# Designing a nanobody against a DUF1904 family protein

The target is a bacterial protein of the DUF1904 family, and the sequence used may be just one domain of it.

Target sequence: MPFIRFHGFDEGFLKSFSPLLKQQLSVIMGVHENIVKIELVSSQPISDLPKYVEILMFPRPQEAHDVIAKWLNDQLEQRGFPKTHIFFVLLAPSLYYKEGKPLVNYTYAEWPAMKT

The binder is a 126-residue nanobody (VHH), numbered sequentially along its chain.

Starting nanobody: QVQLVESGGGLVQAGGSLRLSCAASGNINRIGRVGWYRQTPGSQRELVATINGFGSTDAGNTNYVDSVKGRFTISGDNAKNTVYLQMSSLKPEDTAVYYCNLLEFGVKTGKLYSYWGQGTQVTVSS

The two are predicted to dock like this:
Amino acid sequence: MPFIRFHGFDEGFLKSFSPLLKQQLSVIMGVHENIVKIELVSSQPISDLPKYVEILMFPRPQEAHDVIAKWLNDQLEQRGFPKTHIFFVLLAPSLYYKEGKPLVNYTYAEWPAMKT
Amino acid sequence: QVQLVESGGGLVQAGGSLRLSCAASGNINRIGRVGWYRQTPGSQRELVATINGFGSTDAGNTNYVDSVKGRFTISGDNAKNTVYLQMSSLKPEDTAVYYCNLLEFGVKTGKLYSYWGQGTQVTVSS
């Protein structure tokens, strides 16, 4: 279900970046590639804003979120967008509705335990 | 390095069943997707089924091409680093070499690594 919402980017960049983003994030998140949704958000800044990315997804262990954020940051830096802010908006599956019905019994691929 | 070995192929009559296995060995971090692909001579490999990680068989964790839905089931066994394809109600059109693929995310490198097995022949006689 992830929605990846980009703020302060241009459409041309996102169209060229989207195939890689969908492929790699789907593997990291353990979801089908076709459900990774990418949006460009148009807004009027009132104050000085950094470029930023909102990631709307179901919760994962902290390690998974760390891997996602680091990967996305590194990809954006390599493509000319350093100093991008990345944050998560976490949703409960029971509050996610398709055709008026909540996702019940939704499960994720297990994330490997990190050793200390 | 990761190595994949497929097994379980063979000759079977239409309507029959086979179970393919894909055993992974080497340094596996399990942040990845395993897929079964099939190929006939003169064609590109086509996706059959995927499972994310070696994990759950729930619908959110697996995916199937339409032509095999309801007939094939992909599943995993994390303890054995093995992924299975249970094939039922086999048709002559299912005749192909079946390949296992692992896409694994390298945490330190930030890159996907793709590994393929040698393939196993499945032949469905009419």
């Amino acid at each position: 279900m992830p929605f990846i919402r980009f703020h302060g980017f241009d459409e041309g960049f996102l169209k060229s970046f989207s195939p890689l983003l969908k492929q790699q994030l789907s593997v990291i998140m353990g979801v089908h590639e076709n459900i990774v949704k990418i949006e460009l958000v148009s807004s009027q800044p009132i104050s000085d804003l950094p470029k930023y990315v909102e990631i709307l997804m179901f919760p994962r262990p902290q390690e998974a979120h760390d891997v996602i954020a680091k990967w996305l940051n590194d990809q954006l830096e390599q493509r000319g967008f350093p100093k991008t802010h990345i944050f998560f908006v976490l949703l409960a599956p029971s509050l996610y509705y398709k055709e008026g019905k909540p996702l019940v019994n939704y499960t994720y691929a297990e994330w490997p335990a990190m050793k200390t | 390095q990761v190595q994949l070995v497929e097994s379980g192929g063979g000759l079977v009559q239409a309507g029959g069943s086979l179970r393919l296995s894909c055993a992974a060995s080497g340094n596996i971090n399990r942040i990845g997707r395993v897929g079964w692909y099939r190929q006939t001579p003169g064609s590109q490999r086509e996706l059959v089924a995927t499972i994310n990680g070696f994990g759950s068989t729930d619908a959110g964790n697996t995916n199937y091409v339409d032509s095999v839905k309801g007939r094939f089931t992909i599943s995993g066994d994390n303890a054995k680093n093995t992924v299975y394809l249970q094939m039922s109600s086999l048709k002559p059109e299912d005749t192909a070499v079946y390949y296992c693929n692992l896409l694994e995310f390298g945490v330190k490198t930030g890159k996907l690594y793709s590994y393929w097995g040698q393939g196993t022949q499945v032949t469905v006689s009419s």

The site on the target includes helical residues from Q23 to M29 and from V67 to D74, a loop at G30 to H32, and another from T107 to K115. Every structure and outcome described here is computed, and nothing has been measured. Each round makes substitutions in the parent sequence, meaning the best design so far, and is compared with it.

## 1. G32D and D58N

With G32D in CDR1 and D58N in CDR2, predicted affinity decreases sharply. In the parent, binder G32 only grazes target V27, while binder D58 hydrogen-bonds to and rests against target T107. The variant has no reliable placement on the target. A new charge beside a valine could be costly, as could altering the partner of T107, but the two effects cannot be separated.

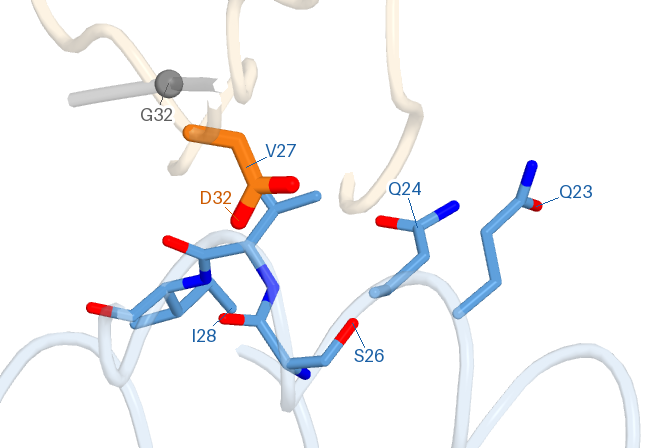
G32D overlaid on the parent's pose near target Q23, Q24, S26, V27 and I28, with the old side chain in gray, the new one in orange and target residues in blue. The close-ups each come from a single predicted structure, whose polar contacts are dashed; the text goes by what most predictions agree on, which may be fewer bonds.

## 2. L112M

L112M in CDR3 leaves predicted binding about the same. The leucine lies against target Q23, Q24 and V27, and the more flexible methionine trades Q23 for I28. Binder R33 adds contact with target V27 and a salt bridge to target E33, and binder N52 gains a hydrogen bond to the target V31 backbone. Binder G110 loses its backbone hydrogen bond to target W71. Either hydrophobic side chain appears to suit this helix face, and the parent sequence stays.

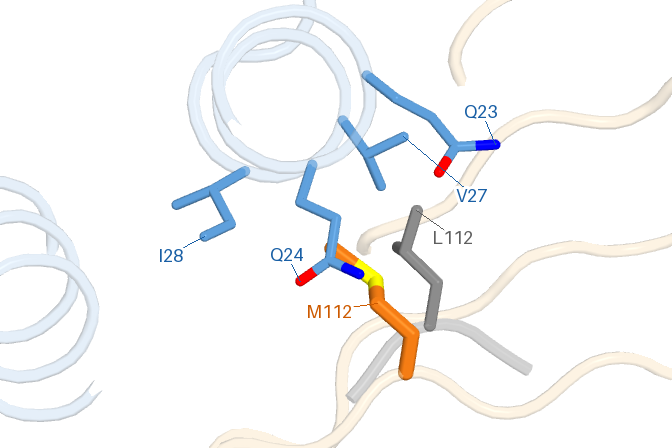
L112M beside target Q23, Q24, V27 and I28.

## 3. R33P and F105Y

Computed binding goes down steeply when R33P in CDR1 is paired with F105Y in CDR3. Binder R33 normally hydrogen-bonds to target S26 and the V31 backbone, and binder F105 sits against target I28, V67 and W71. No dependable complex is modelled for the variant. Proline cannot make the arginine's bonds, and tyrosine brings a hydroxyl into a nonpolar patch, so either could be responsible.

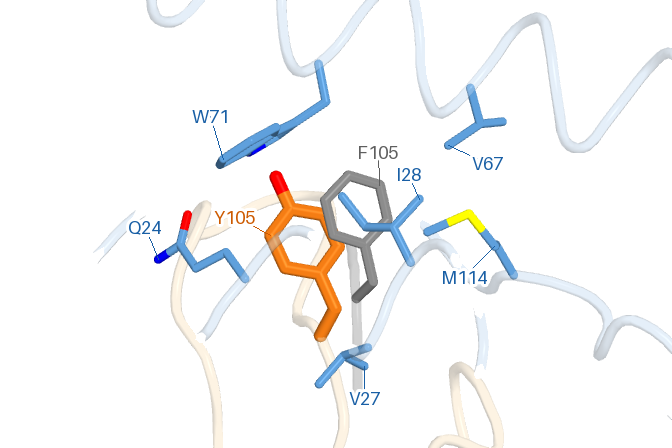
F105Y among target Q24, V27, I28, V67, W71 and M114.

## 4. N52F

N52F in CDR2 makes predicted binding weaker. The asparagine lies along target G30 and V31 and hydrogen-bonds to the G30 backbone. Phenylalanine is bulkier and has no side-chain donor, which probably makes it a poor match for exposed backbone, although the variant's position is too uncertain to confirm this.

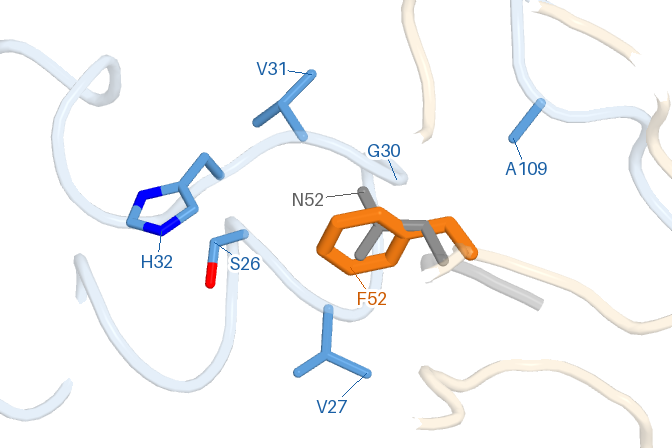
N52F near target S26, V27, G30, V31, H32 and A109.

## 5. G110A and L112R

The CDR3 pair G110A and L112R brings a large decrease in predicted affinity. In the parent, the binder G110 backbone bonds to target W71, and L112 covers target Q23, Q24 and V27. The variant does not settle into a trustworthy pose. Placing a charged arginine against V27 is a plausible cause, but the alanine may also contribute.

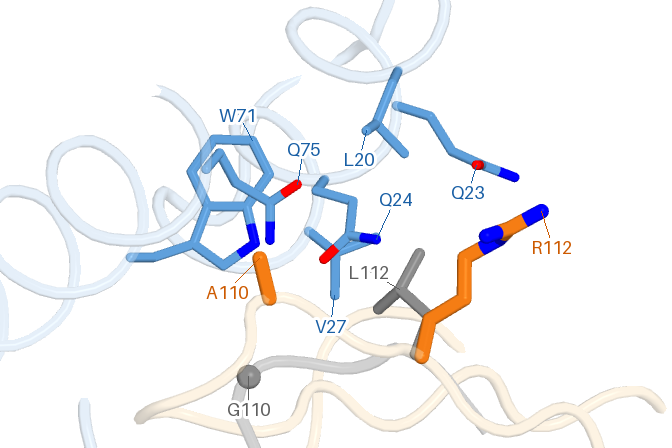
L112R and G110A overlaid on the parent's pose, with target L20, Q23, Q24, V27, W71 and Q75.

## 6. R33I and N52Q

R33I together with N52Q gives much weaker predicted binding. These binder positions supply hydrogen bonds to target S26 and to the backbone of target G30 and V31. Isoleucine cannot make such bonds with its side chain, and glutamine holds its amide one carbon farther out than asparagine. Both changes may disturb this polar region, though no reliable structure emerges to show how.

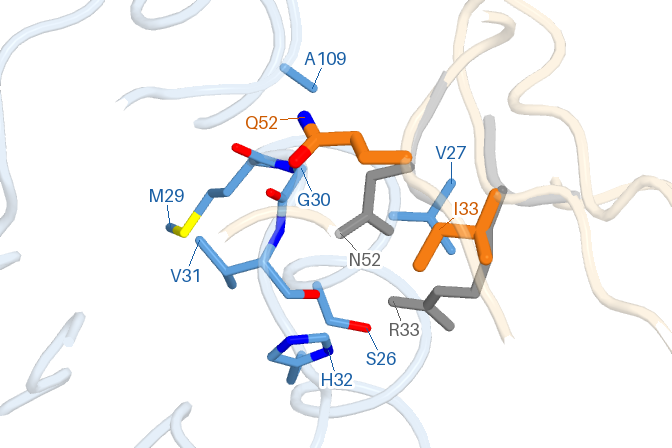
N52Q and R33I overlaid on the parent's pose, with target S26, V27, M29, G30, V31, H32 and A109.

## 7. N52E

Under N52E, computed binding goes down, and the binder's placement becomes uncertain. Asparagine can donate a hydrogen bond to a backbone carbonyl in the target's G30 loop, whereas a charged glutamate can only accept one. Alongside N52F, this suggests that the position suits a compact, neutral donor.

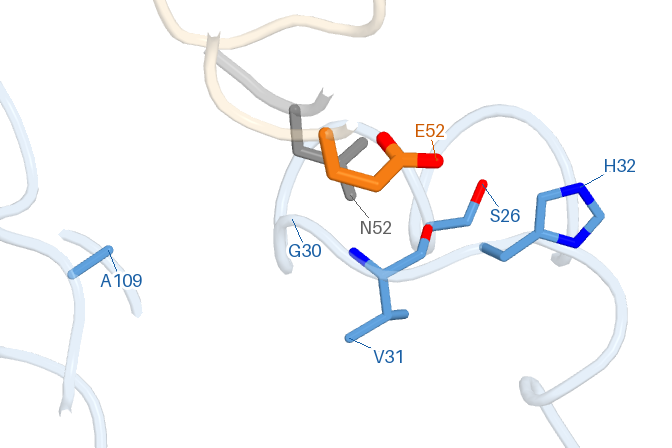
N52E near target S26, G30, V31, H32 and A109.

## 8. G32S and F105Y

Predicted affinity decreases greatly with G32S and F105Y. Serine replaces a glycine that hardly reaches target V27, and tyrosine alters the ring resting on target I28, V67 and W71. The new contacts cannot be read with any certainty. F105Y also appears in round 3, which casts suspicion on its hydroxyl, but it has not been tested alone.

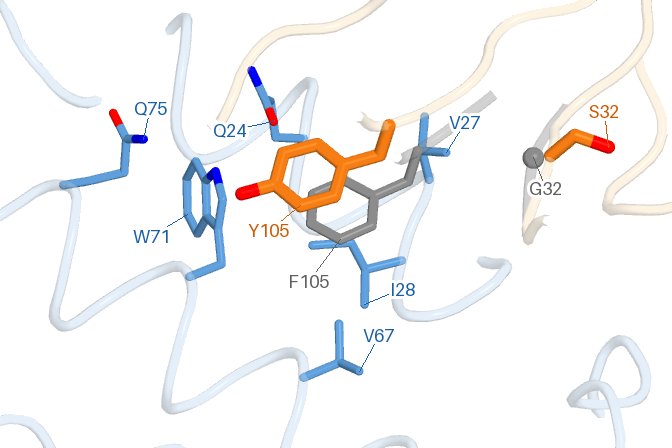
F105Y and G32S overlaid on the parent's pose, with target Q24, V27, I28, V67, W71 and Q75.

## 9. I31P

I31P in CDR1 leaves predicted binding far weaker. The binder's isoleucine nestles against target W111 and P112, and the proline variant yields no credible complex. Proline has less reach and restricts the backbone, so it may both give up hydrophobic contact and reshape the loop that carries binder R33.

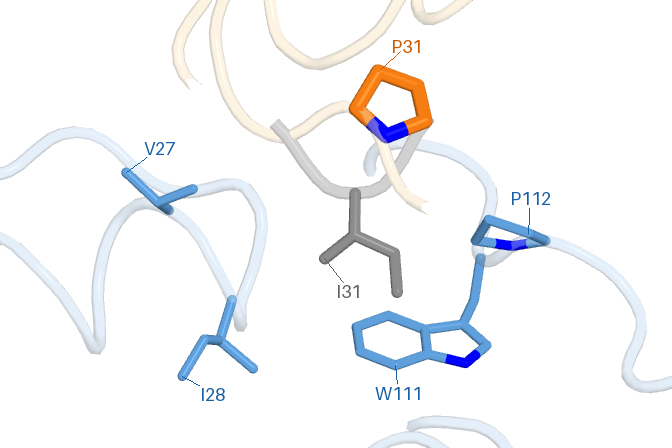
I31P overlaid on the parent's pose, with target V27, I28, W111 and P112.

## 10. G110L and L112M

Combining G110L with L112M increases predicted affinity. Binder position 110 exchanges its backbone hydrogen bond to target W71 for side-chain packing against K70 and W71, while M112 again covers target Q24, V27 and I28. Binder I31 now reaches target I28, and binder R33 gains contact with target V27 and a salt bridge to target E33. Binder N52 loses its bond to the target G30 backbone.

L112M alone makes no real difference and produces the same R33 gains, so the leucine at 110 is the likely source of the improvement, at least alongside M112. It presumably covers the tryptophan ring and the nonpolar stem of the lysine. Both substitutions enter the parent sequence.

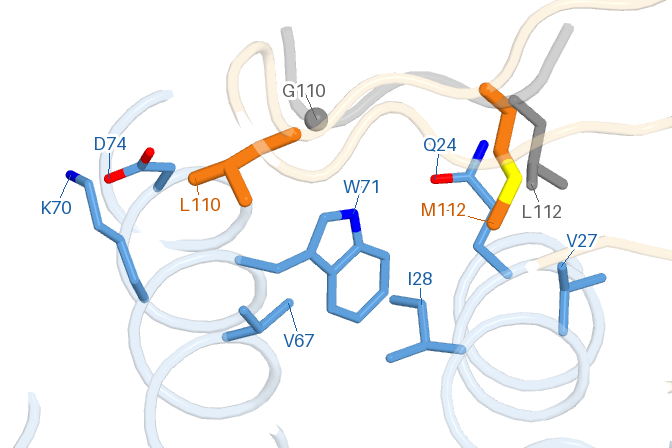
L112M and G110L with target Q24, V27, I28, V67, K70, W71 and D74.

## 11. R30P

Computed binding goes up with R30P in CDR1. The binder's arginine touches target P112 but also sits close to the positive charge of target K115. Proline keeps the P112 contact without that charge, so relief of repulsion is a reasonable explanation, perhaps helped by a stiffer loop. R30P is carried forward.

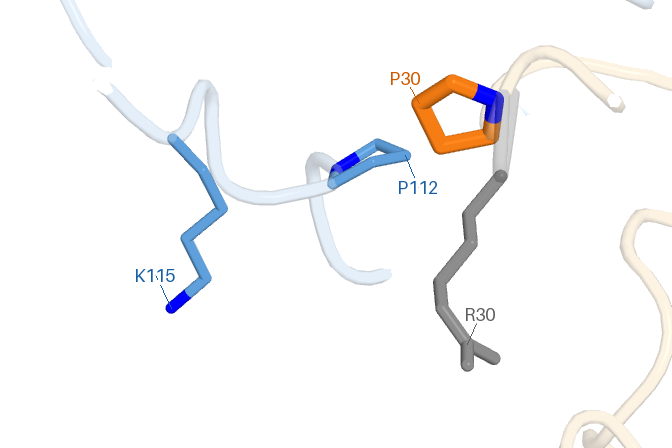
R30P beside target P112 and K115.

## 12. F105K

F105K causes a steep decrease in predicted affinity. The phenylalanine it removes lies on the hydrophobic patch formed by target I28, V67 and W71, and no convincing arrangement is found with lysine. A flexible, charged chain would be expected to cover this patch poorly and to be costly to bury.

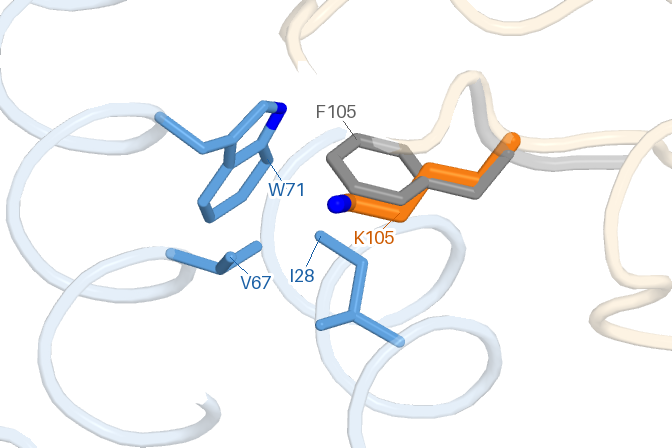
F105K overlaid on the parent's pose, with target I28, V67 and W71.

## 13. I31V

Predicted binding is weaker with I31V. In the current parent, binder I31 spans target V27, I28, W111 and P112. Valine, one carbon smaller, keeps I28 and P112 but loses V27 and W111. The isoleucine's extra reach seems to be what lets it bridge the target's helix and the neighboring loop so fully.

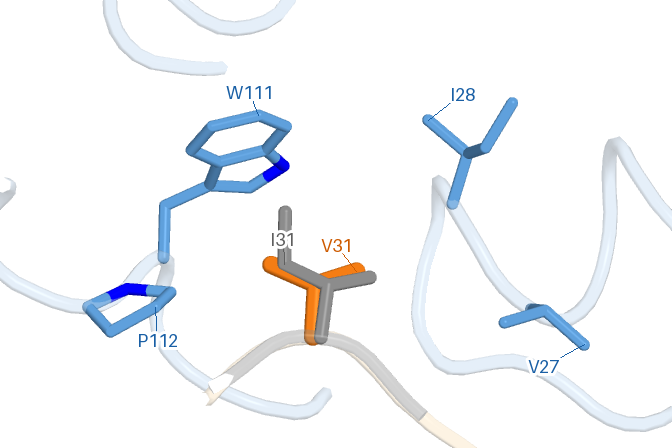
Binder I31V among target V27, I28, W111 and P112.

## 14. F105W

With F105W, computed binding goes down by a large margin. Tryptophan is aromatic like the phenylalanine that contacts target I28, V67 and W71, yet the variant has no well-defined position on the target. Its double ring may simply be too large. Together with F105K, this suggests that both shape and nonpolar character matter here.

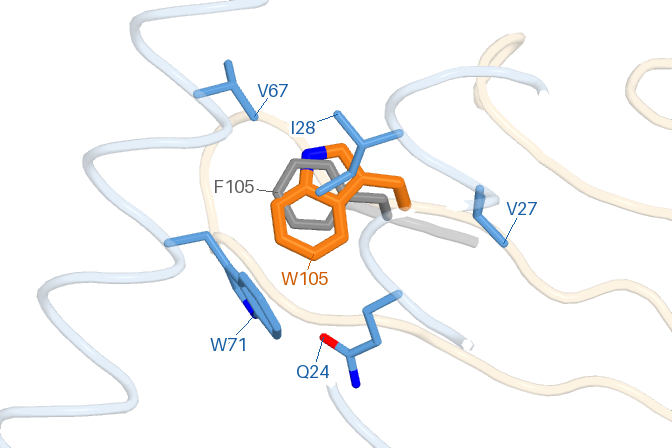
F105W among target Q24, V27, I28, V67 and W71.

## 15. G32N

G32N increases predicted affinity. Like the glycine, the asparagine only brushes target V27, so its own contacts do not explain the result. The gain appears in CDR2, where binder F54 now lies against target I28, M29 and G30. The asparagine may act indirectly on the arrangement of the binder's loops. G32N joins the parent sequence, and it shows that glycine is not required here despite rounds 1 and 8.

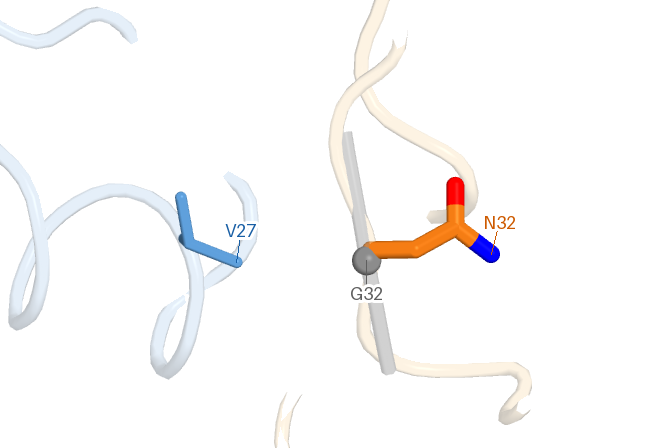
G32N next to target V27.

## 16. R33L

Predicted binding becomes much weaker with R33L. The binder's arginine rests on target S26 and V27 and hydrogen-bonds to S26 and the V31 backbone, whereas leucine keeps only the V27 contact. The whole binder also shifts. Its M112 gains target I28, but N52 loses its bond to the target V31 backbone and F54 leaves target I28 and M29. The arginine's hydrogen bonds probably help position the neighboring loops, so the parent sequence is kept.

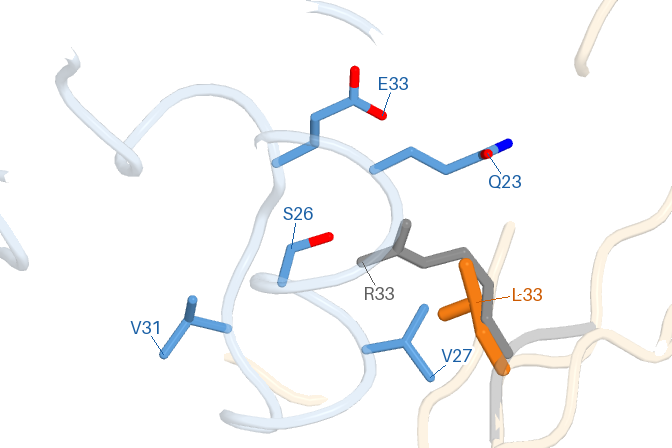
R33L with target Q23, S26, V27, V31 and E33.

## The resulting design

The best design comes from round 15 and carries R30P, G32N, G110L and L112M. Its predicted binding is far stronger than that of the starting nanobody, and its interface is modelled with confidence.

Final nanobody: QVQLVESGGGLVQAGGSLRLSCAASGNINPINRVGWYRQTPGSQRELVATINGFGSTDAGNTNYVDSVKGRFTISGDNAKNTVYLQMSSLKPEDTAVYYCNLLEFGVKTLKMYSYWGQGTQVTVSS

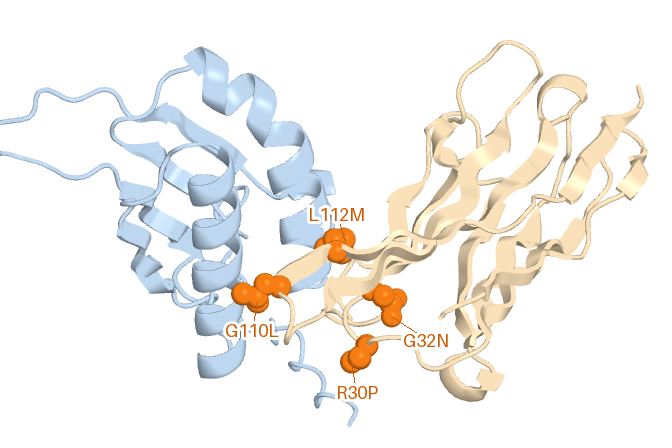
The whole final complex, with the target in pale blue, the binder in pale orange and side chains that differ from the start as orange spheres.

## What the predictions favor on this target

The predictions favor well-fitted hydrophobic side chains around target V27 and I28. Binder position 105 suits phenylalanine against target I28, V67 and W71, and position 31 suits isoleucine, which links the helix to target W111 and P112. Binder F54 covers target I28 to G30, along with A109 and P112. Leucine at 110 adds packing on target K70, while leucine and methionine perform alike at 112 when that position alone changes.

The polar part of the site favors hydrogen-bond donors: arginine at binder position 33 for target S26 and the V31 backbone, and asparagine at 52 for the backbone of the same loop. Near target K115, uncharged proline is preferred to arginine at binder position 30. Asparagine is favored over glycine at 32, apparently for an indirect reason.

The predictions argue against lysine or tryptophan at binder position 105, valine or proline at 31, leucine at 33, and phenylalanine or glutamate at 52. Tyrosine at 105 and arginine at 112 also warrant caution, although both were tested only alongside another substitution.